# Mutations in a minibinder directed at a cytochrome c-type biogenesis protein H domain

An arginine projects from a loop of the target, beside a methionine, offering both a positive charge and a long aliphatic stem. The target is a cytochrome c-type biogenesis protein H Ig-like domain-containing protein from Pseudomonadota, and the binder is a helical miniprotein of 65 residues.

Target sequence: MKKIMSALVFASFFVAMSAHAAPASVSGKVSLSPALASKVSPTDTVFILARAAQGPRMPLAVFRKQVKDLPMEFTLDDSMAMQPQMKLSNFDQVVVAARVSKSGGAMSQPGDFEGVSATVKPGAKGLNIVIDTVVK

Starting binder: SRRADRVVREIDREIREGRSLARILEKMQDLLDAADDGEYRRLKRRLSRIFERNPRARPLLIYLA

Co-folded model of the target and the binder:
Amino acid sequence: MKKIMSALVFASFFVAMSAHAAPASVSGKVSLSPALASKVSPTDTVFILARAAQGPRMPLAVFRKQVKDLPMEFTLDDSMAMQPQMKLSNFDQVVVAARVSKSGGAMSQPGDFEGVSATVKPGAKGLNIVIDTVVK
Amino acid sequence: SRRADRVVREIDREIREGRSLARILEKMQDLLDAADDGEYRRLKRRLSRIFERNPRARPLLIYLA
């Protein structure tokens, strides 16, 4: 009887904890514009990242892929935050960027290619990001 | 600015002295959030070179994206 009562209380506690919202995320697709296909290599690095629309300029979430992985679906979420105060769910407005790095380095350089989303709220799905612009 | 350049040098020294990367990220965020557009690019370049030279700090490079 004690173990059954303890299990019910424990199960209720876990249900209450699991009722909390999942970490905020943004998701969608990234593709390369056909106009740029001849200007990239399959092994060129692609950074996919979220930034606050206003305020802090460092990424809230970021990961890397290669051009050969495109087109792809992506998810950026709070588990990718570099610091607790710099996570997606702390901001009302974010943008998502995808960038082909010609140098392979993380830092944006003139001549890289990028695509940037409209400003969205964390939780947005179905973003469609086309890498189609030369970084100046 | 002279203040920003001093903070970059402090970051470099603290990396070599083994300060945690979480603390380095805090200093880096404060430095870069205070910078105007031209200074932002310049400071990122300096930080990139520091992180590339020190293997322990290379994981920080992605946050300069």
């Amino acid at each position: 009887m004690k173990k059954i009562m303890s299990a019910l209380v424990f199960a209720s506690f876990f249900v209450a904890m699991s009722a909390h919202a999942a970490p905020a995320s943004v998701s969608g697709k990234v593709s390369l514009s056909p106009a740029l296909a001849s200007k990239v290599s399959p092994t060129d690095t692609v950074f996919i990242l979220a930034r606050a629309a206003q305020g802090p300029r460092m990424p809230l979430a970021v990961f890397r892929k290669q051009v050969k992985d495109l087109p792809m679906e992506f998810t950026l979420d709070d588990s990718m935050a570099m610091q607790p105060q710099m996570k997606l769910s702390n901001f009302d407005q974010v943008v998502v960027a995808a960038r082909v790095s010609k140098s392979g380095g993380a830092m944006s350089q003139p001549g890289d290619f990028e695509g940037v989303s409209a400003t969205v709220k964390p939780g947005a799905k179905g973003l469609n990001i086309v890498i189609d612009t030369v970084v100046k | 600015s002279r203040r920003a350049d001093r903070v970059v040098r402090e970051i470099d020294r603290e990396i070599r002295e083994g300060r945690s990367l979480a603390r380095i990220l805090e200093k880096m965020q404060d430095l870069l959030d205070a910078a105007d557009d031209g200074e932002y690019r310049r400071l990122k370049r300096r930080l990139s070179r520091i992180f590339e030279r020190n293997p322990r700090a290379r994981p920080l490079l992605i946050y300069l994206a």

All structures and effects on binding come from computational prediction, not from measurement. Each design adds mutations to the baseline, the best binder so far. Mutated residues always belong to the binder, and their contact partners to the target.

## Helices 2 and 3 and the arginine loop

Design 1 is p.Glu26Val/p.Tyr40Glu. Glu26, in helix 2, grazes target Gln83, while Tyr40, in helix 3, lies against Arg57. Predicted binding suffers greatly, and the complex cannot be placed reliably. Glutamate might pair with arginine, but position 40 may instead need to cover its nonpolar stem; Val26 could also contribute.

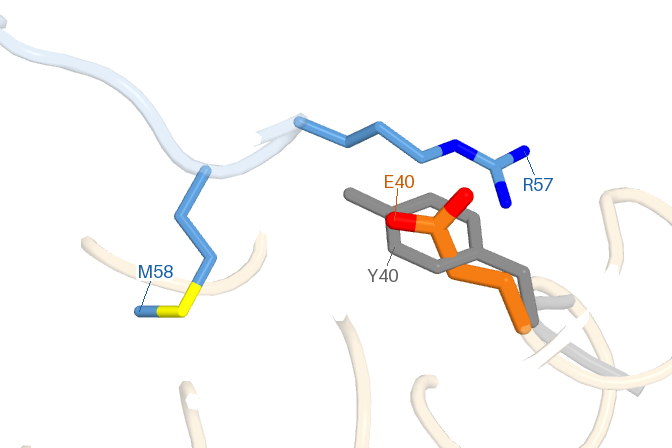
Position 40 with p.Tyr40Glu, overlaid on the earlier pose near Arg57 and Met58, with the old side chain gray, the new one orange and target residues blue. Throughout, dashed lines are the polar contacts of just the one model drawn; some don't hold up in repeat predictions, and the text doesn't count them.

Design 2, p.Gln29Leu/p.Leu32Tyr, alters two helix 2 residues that touch target Met58, with Gln29 also reaching Met86. The complex is predicted to be far weaker than the baseline. No dependable pose emerges, perhaps because tyrosine is too bulky beside Met58.

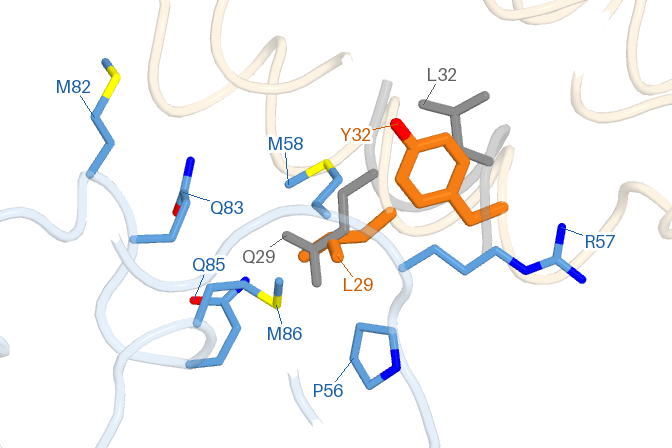
Mutations p.Gln29Leu/p.Leu32Tyr near target Met58 and Met86.

Design 3 is p.Glu26Arg/p.Asp36Pro. Glu26 brushes target Gln83, and Asp36, in the loop after helix 2, brushes Arg57. This binder is a stronger predicted hit and becomes the baseline. Both new residues remain peripheral, but binder Arg41 now meets target Met107 and hydrogen-bonds to the Ser108 backbone. Proline may stiffen the loop and settle helix 3, although neither mutation is tested alone.

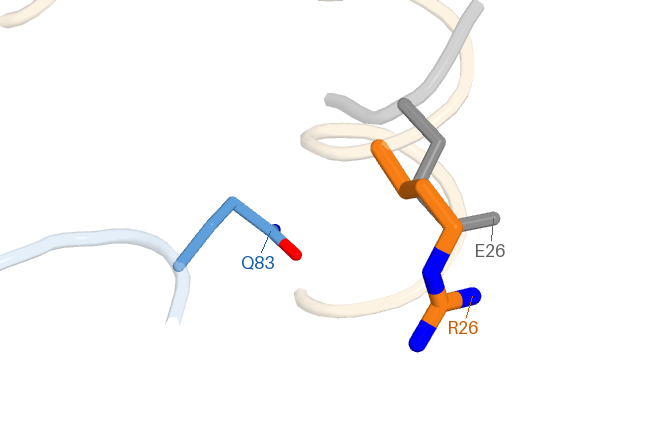
Mutation p.Glu26Arg beside target Gln83.

## Helix 2 and the C-terminus

Design 4 is p.Arg26Tyr/p.Ala65Ser. Arg26 skims target Gln83; the terminal Ala65 rests on Ala106 and makes a backbone hydrogen bond with Arg51. The pair leaves a weaker predicted binder. Tyr26 gains contact with Gln83 and Gln85, hydrogen-bonding to the latter, but Ser65 keeps only the Arg51 bond, and binder Asp33 leaves Pro56. The lost nonpolar contacts may outweigh the polar gain.

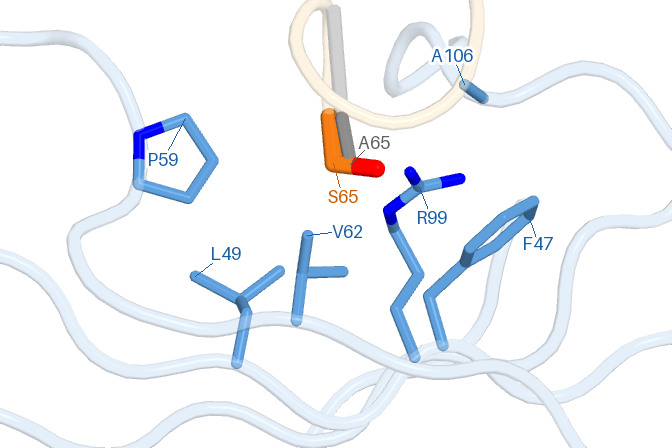
Mutation p.Ala65Ser near target Phe47, Leu49 and Ala106.

Design 5, p.Leu25Glu/p.Tyr40Met, replaces the leucine against target Met82 and the tyrosine against Arg57. Incorporating both is expected to reduce affinity sharply. The binding mode becomes uncertain, plausibly because a carboxylate suits a methionine surface poorly.

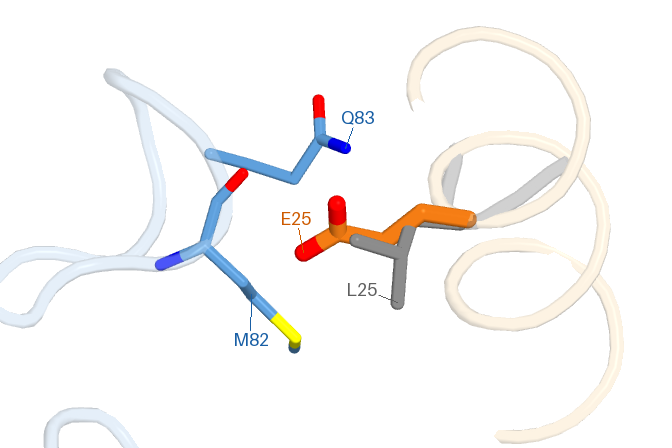
Mutation p.Leu25Glu overlaid on the earlier pose, near target Met82 and Gln83.

Design 6 is p.Leu64Trp/p.Ala65Leu. Leu64, in helix 4, lightly touches target Ala106 and Met107, and Ala65 contacts Ala106 and Arg51. Modelled binding deteriorates severely, with no trustworthy arrangement of the chains. Both side chains grow, so the terminus may be overcrowded.

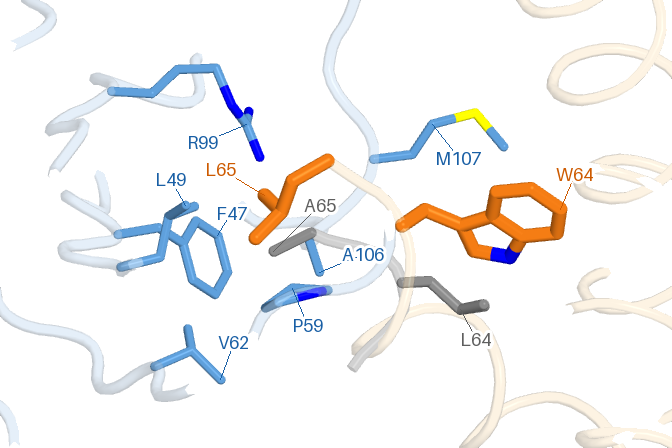
Mutations p.Leu64Trp/p.Ala65Leu near target Ala106 and Met107.

Design 7, p.Leu25Lys/p.Ala65Ser, changes the residues resting on target Met82 and Ala106. The complex is computed to bind much less tightly than the baseline and lacks a settled pose. Design 4 retains a pose with Ser65, which suggests that lysine beside Met82 adds a penalty.

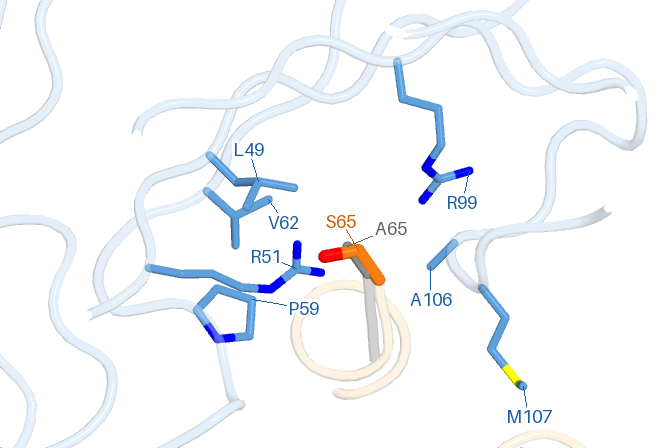
Mutation p.Ala65Ser overlaid on the earlier pose, near target Arg51 and Ala106.

## The methionine surface and its borders

Design 8 is p.Ala22Leu/p.Gln29Phe. The Ala22 backbone hydrogen-bonds to target Gln83, and Gln29 lies against Met58 and Met86. This binder is a comparable predicted hit, so the baseline stays. Phe29 retains both methionines and reaches Gln83, while Leu22 makes no persistent contact and binder Asp33 leaves Pro56. Gains and losses may cancel.

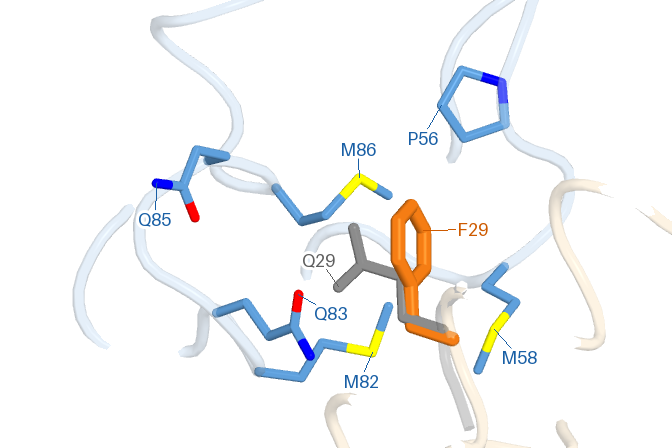
Mutation p.Gln29Phe among target Met58, Gln83 and Met86.

Design 9, p.Asp33Lys/p.Tyr40Phe, alters the residues touching target Pro56 and Arg57, respectively. It leaves a much weaker predicted binder, without a reliable pose. Lys33 may repel the nearby Arg57, although loss of the tyrosine hydroxyl cannot be excluded as a cause.

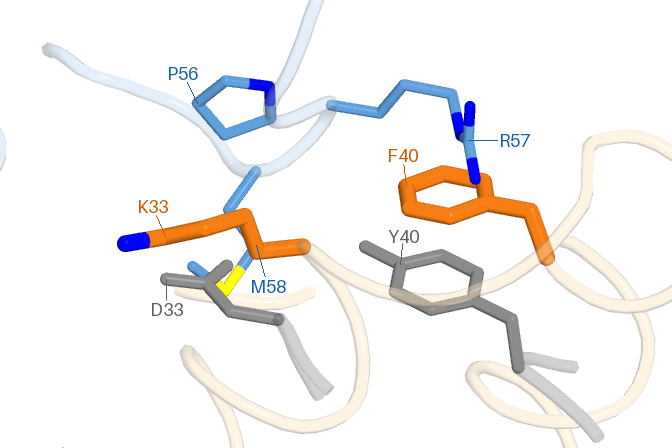
Mutations p.Asp33Lys/p.Tyr40Phe near target Pro56 and Arg57.

Design 10 is p.Leu25Met/p.Leu64Asp. Leu25 sits on target Met82, and Leu64 skirts Ala106 and Met107. Incorporating the pair is predicted to lower affinity steeply, and the pose is unresolved. Met25 preserves hydrophobicity, making the charged Asp64 the likelier, though unproven, cause.

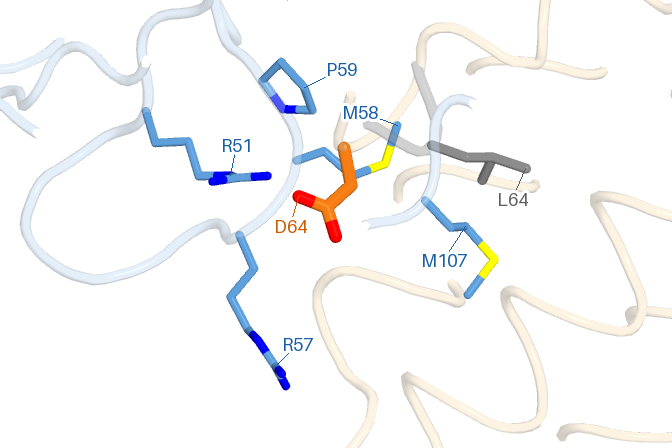
Mutation p.Leu64Asp overlaid on the earlier pose, near target Pro59 and Met107.

Design 11, p.Leu25Asn/p.Ala65Glu, replaces the leucine on target Met82 and the alanine contacting Ala106 and Arg51. Computed binding suffers heavily, and no convincing complex forms. Both mutations put polar groups at nonpolar contacts, a cost that nearby target arginines apparently do not offset.

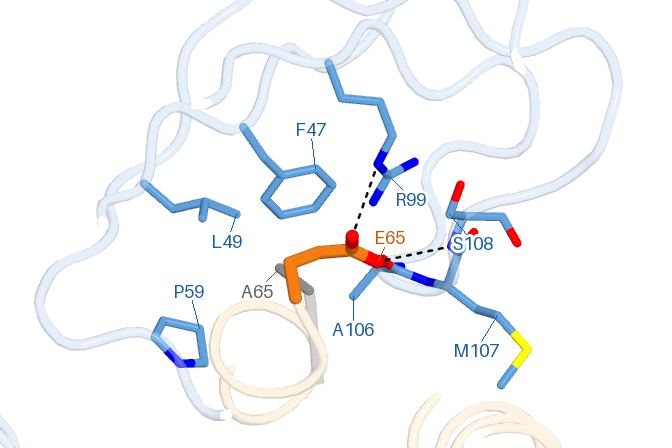
Mutation p.Ala65Glu near target Phe47, Arg99 and Ala106.

## Around Arg57 and Met58

Design 12 is p.Leu21Ala/p.Tyr40Leu. Leu21, in helix 2, has no lasting target contact, and Tyr40 lies along Arg57. The complex is predicted to bind more tightly, and both mutations enter the baseline. Ala21 stays off the interface and Leu40 still covers Arg57. Binder Gln29 loses Met58, Asp33 loses Pro56, and Arg41 loses a hydrogen bond to Gln109, so the contacts do not explain the gain. Leucine may fit the arginine stem better, or Ala21 may adjust the helix bundle.

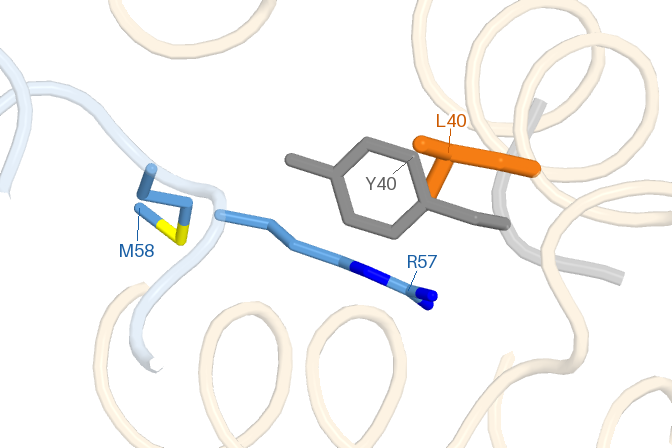
Mutation p.Tyr40Leu beside target Arg57 and Met58.

Design 13, p.Met28His/p.Leu32Ile, changes two helix 2 residues against target Met58; Leu32 also makes a backbone hydrogen bond with Arg57. This binder is a far weaker predicted hit, and its placement is uncertain. Polar histidine and β-branched isoleucine may each fit the methionine poorly.

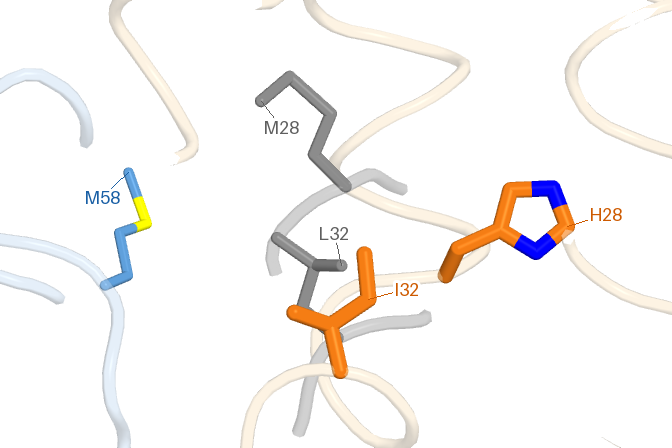
Mutations p.Met28His/p.Leu32Ile around target Met58.

Design 14 is p.Leu32Met/p.Arg45Ala. Leu32 contacts target Arg57 and Met58, while Arg45, in helix 3, touches Met107. The pair leaves a roughly equal predicted binder and is not carried forward. Met32 and Ala45 preserve those contacts, and binder Leu25 adds Gln83. Flexible methionine appears to mimic leucine, and the charge at 45 seems dispensable here.

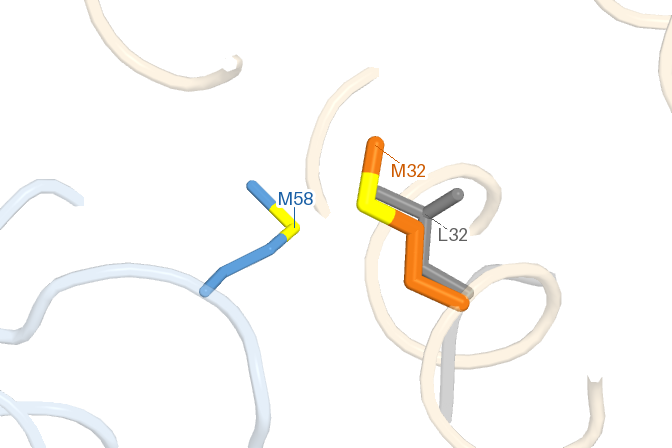
Mutation p.Leu32Met beside target Met58.

## Helix 4 and the Met107 loop

Design 15 is p.Tyr63His/p.Ala65Ser. Binder Tyr63, in helix 4, bridges target Val62 and Met82, and Ala65 rests on Ala106. Incorporating these mutations is expected to reduce affinity greatly, with no credible pose. The smaller, more polar histidine probably covers this patch less well, perhaps compounding a cost from Ser65.

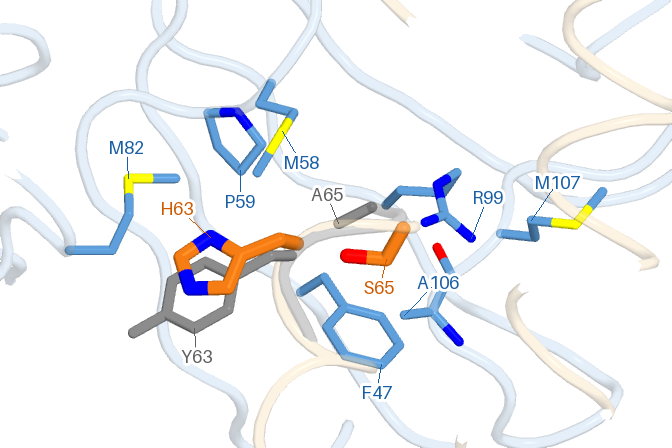
Mutations p.Tyr63His/p.Ala65Ser overlaid on the earlier pose, near target Met82 and Ala106.

Design 16 is p.Lys44Glu/p.Leu64Ile. Lys44, in helix 3, lies against target Met107, while Leu64 only grazes Ala106 and Met107. Predicted binding falls drastically, and the chains find no dependable arrangement. Glutamate offers a shorter aliphatic stem and the opposite charge, while isoleucine may disturb helix 4; their effects cannot be separated.

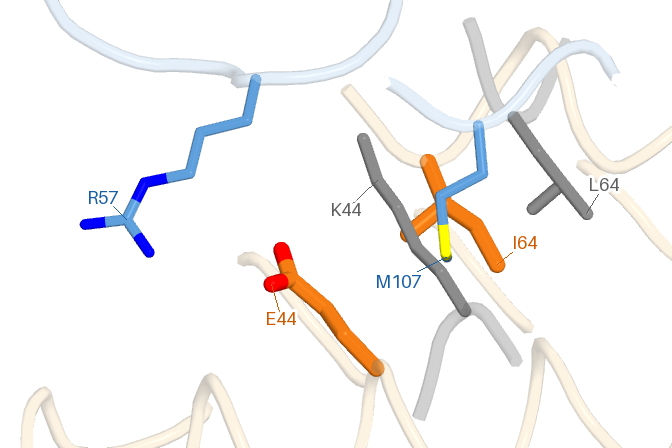
Mutations p.Lys44Glu/p.Leu64Ile near target Arg57 and Met107.

## The resulting interface

The best binder is design 12, carrying p.Leu21Ala/p.Glu26Arg/p.Asp36Pro/p.Tyr40Leu. It is predicted to bind far better than the starting binder, with a confidently modelled interface.

Final binder: SRRADRVVREIDREIREGRSAARILRKMQDLLDAAPDGELRRLKRRLSRIFERNPRARPLLIYLA

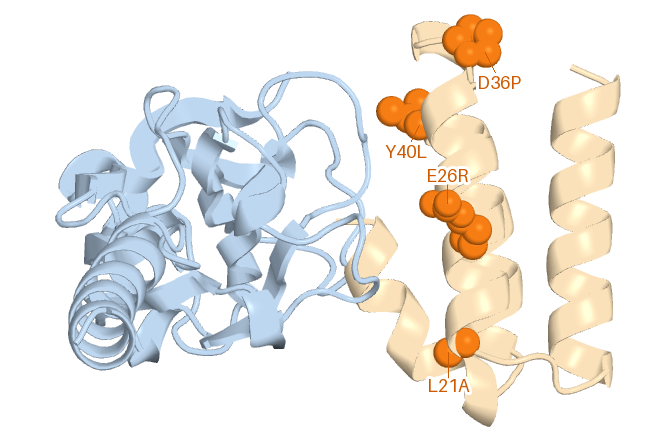
The whole final complex, with the target pale blue, the binder pale orange and side chains that differ from the start as orange spheres.

The predictions favor surrounding target Arg57 with a salt bridge from binder Asp37, hydrogen bonds involving residues 32, 33 and 35, and nonpolar cover from Leu40. The target methionines call for aliphatic partners: Leu25 on Met82, Met28 and leucine or methionine at 32 on Met58, and the stems of Arg41 and Lys44 on Met107, with Arg41 also bonding to the Ser108 backbone. Binder Ile62 covers target Phe47, Val62 and Phe63, binder Tyr63 spans Val62 and Met82, and a small Ala65 meets Ala106. Position 29 accommodates glutamine or phenylalanine against Met86, and 45 tolerates alanine.

Because every design pairs two mutations, individual preferences remain inferences. The predictions disfavor polar or charged residues at 25 and 28, tyrosine or isoleucine at 32, charge reversal at 33 or 44, histidine at 63, and the replacements tried at 64 and 65. Overall, they favor preserving these nonpolar contacts over adding new ones at the rim.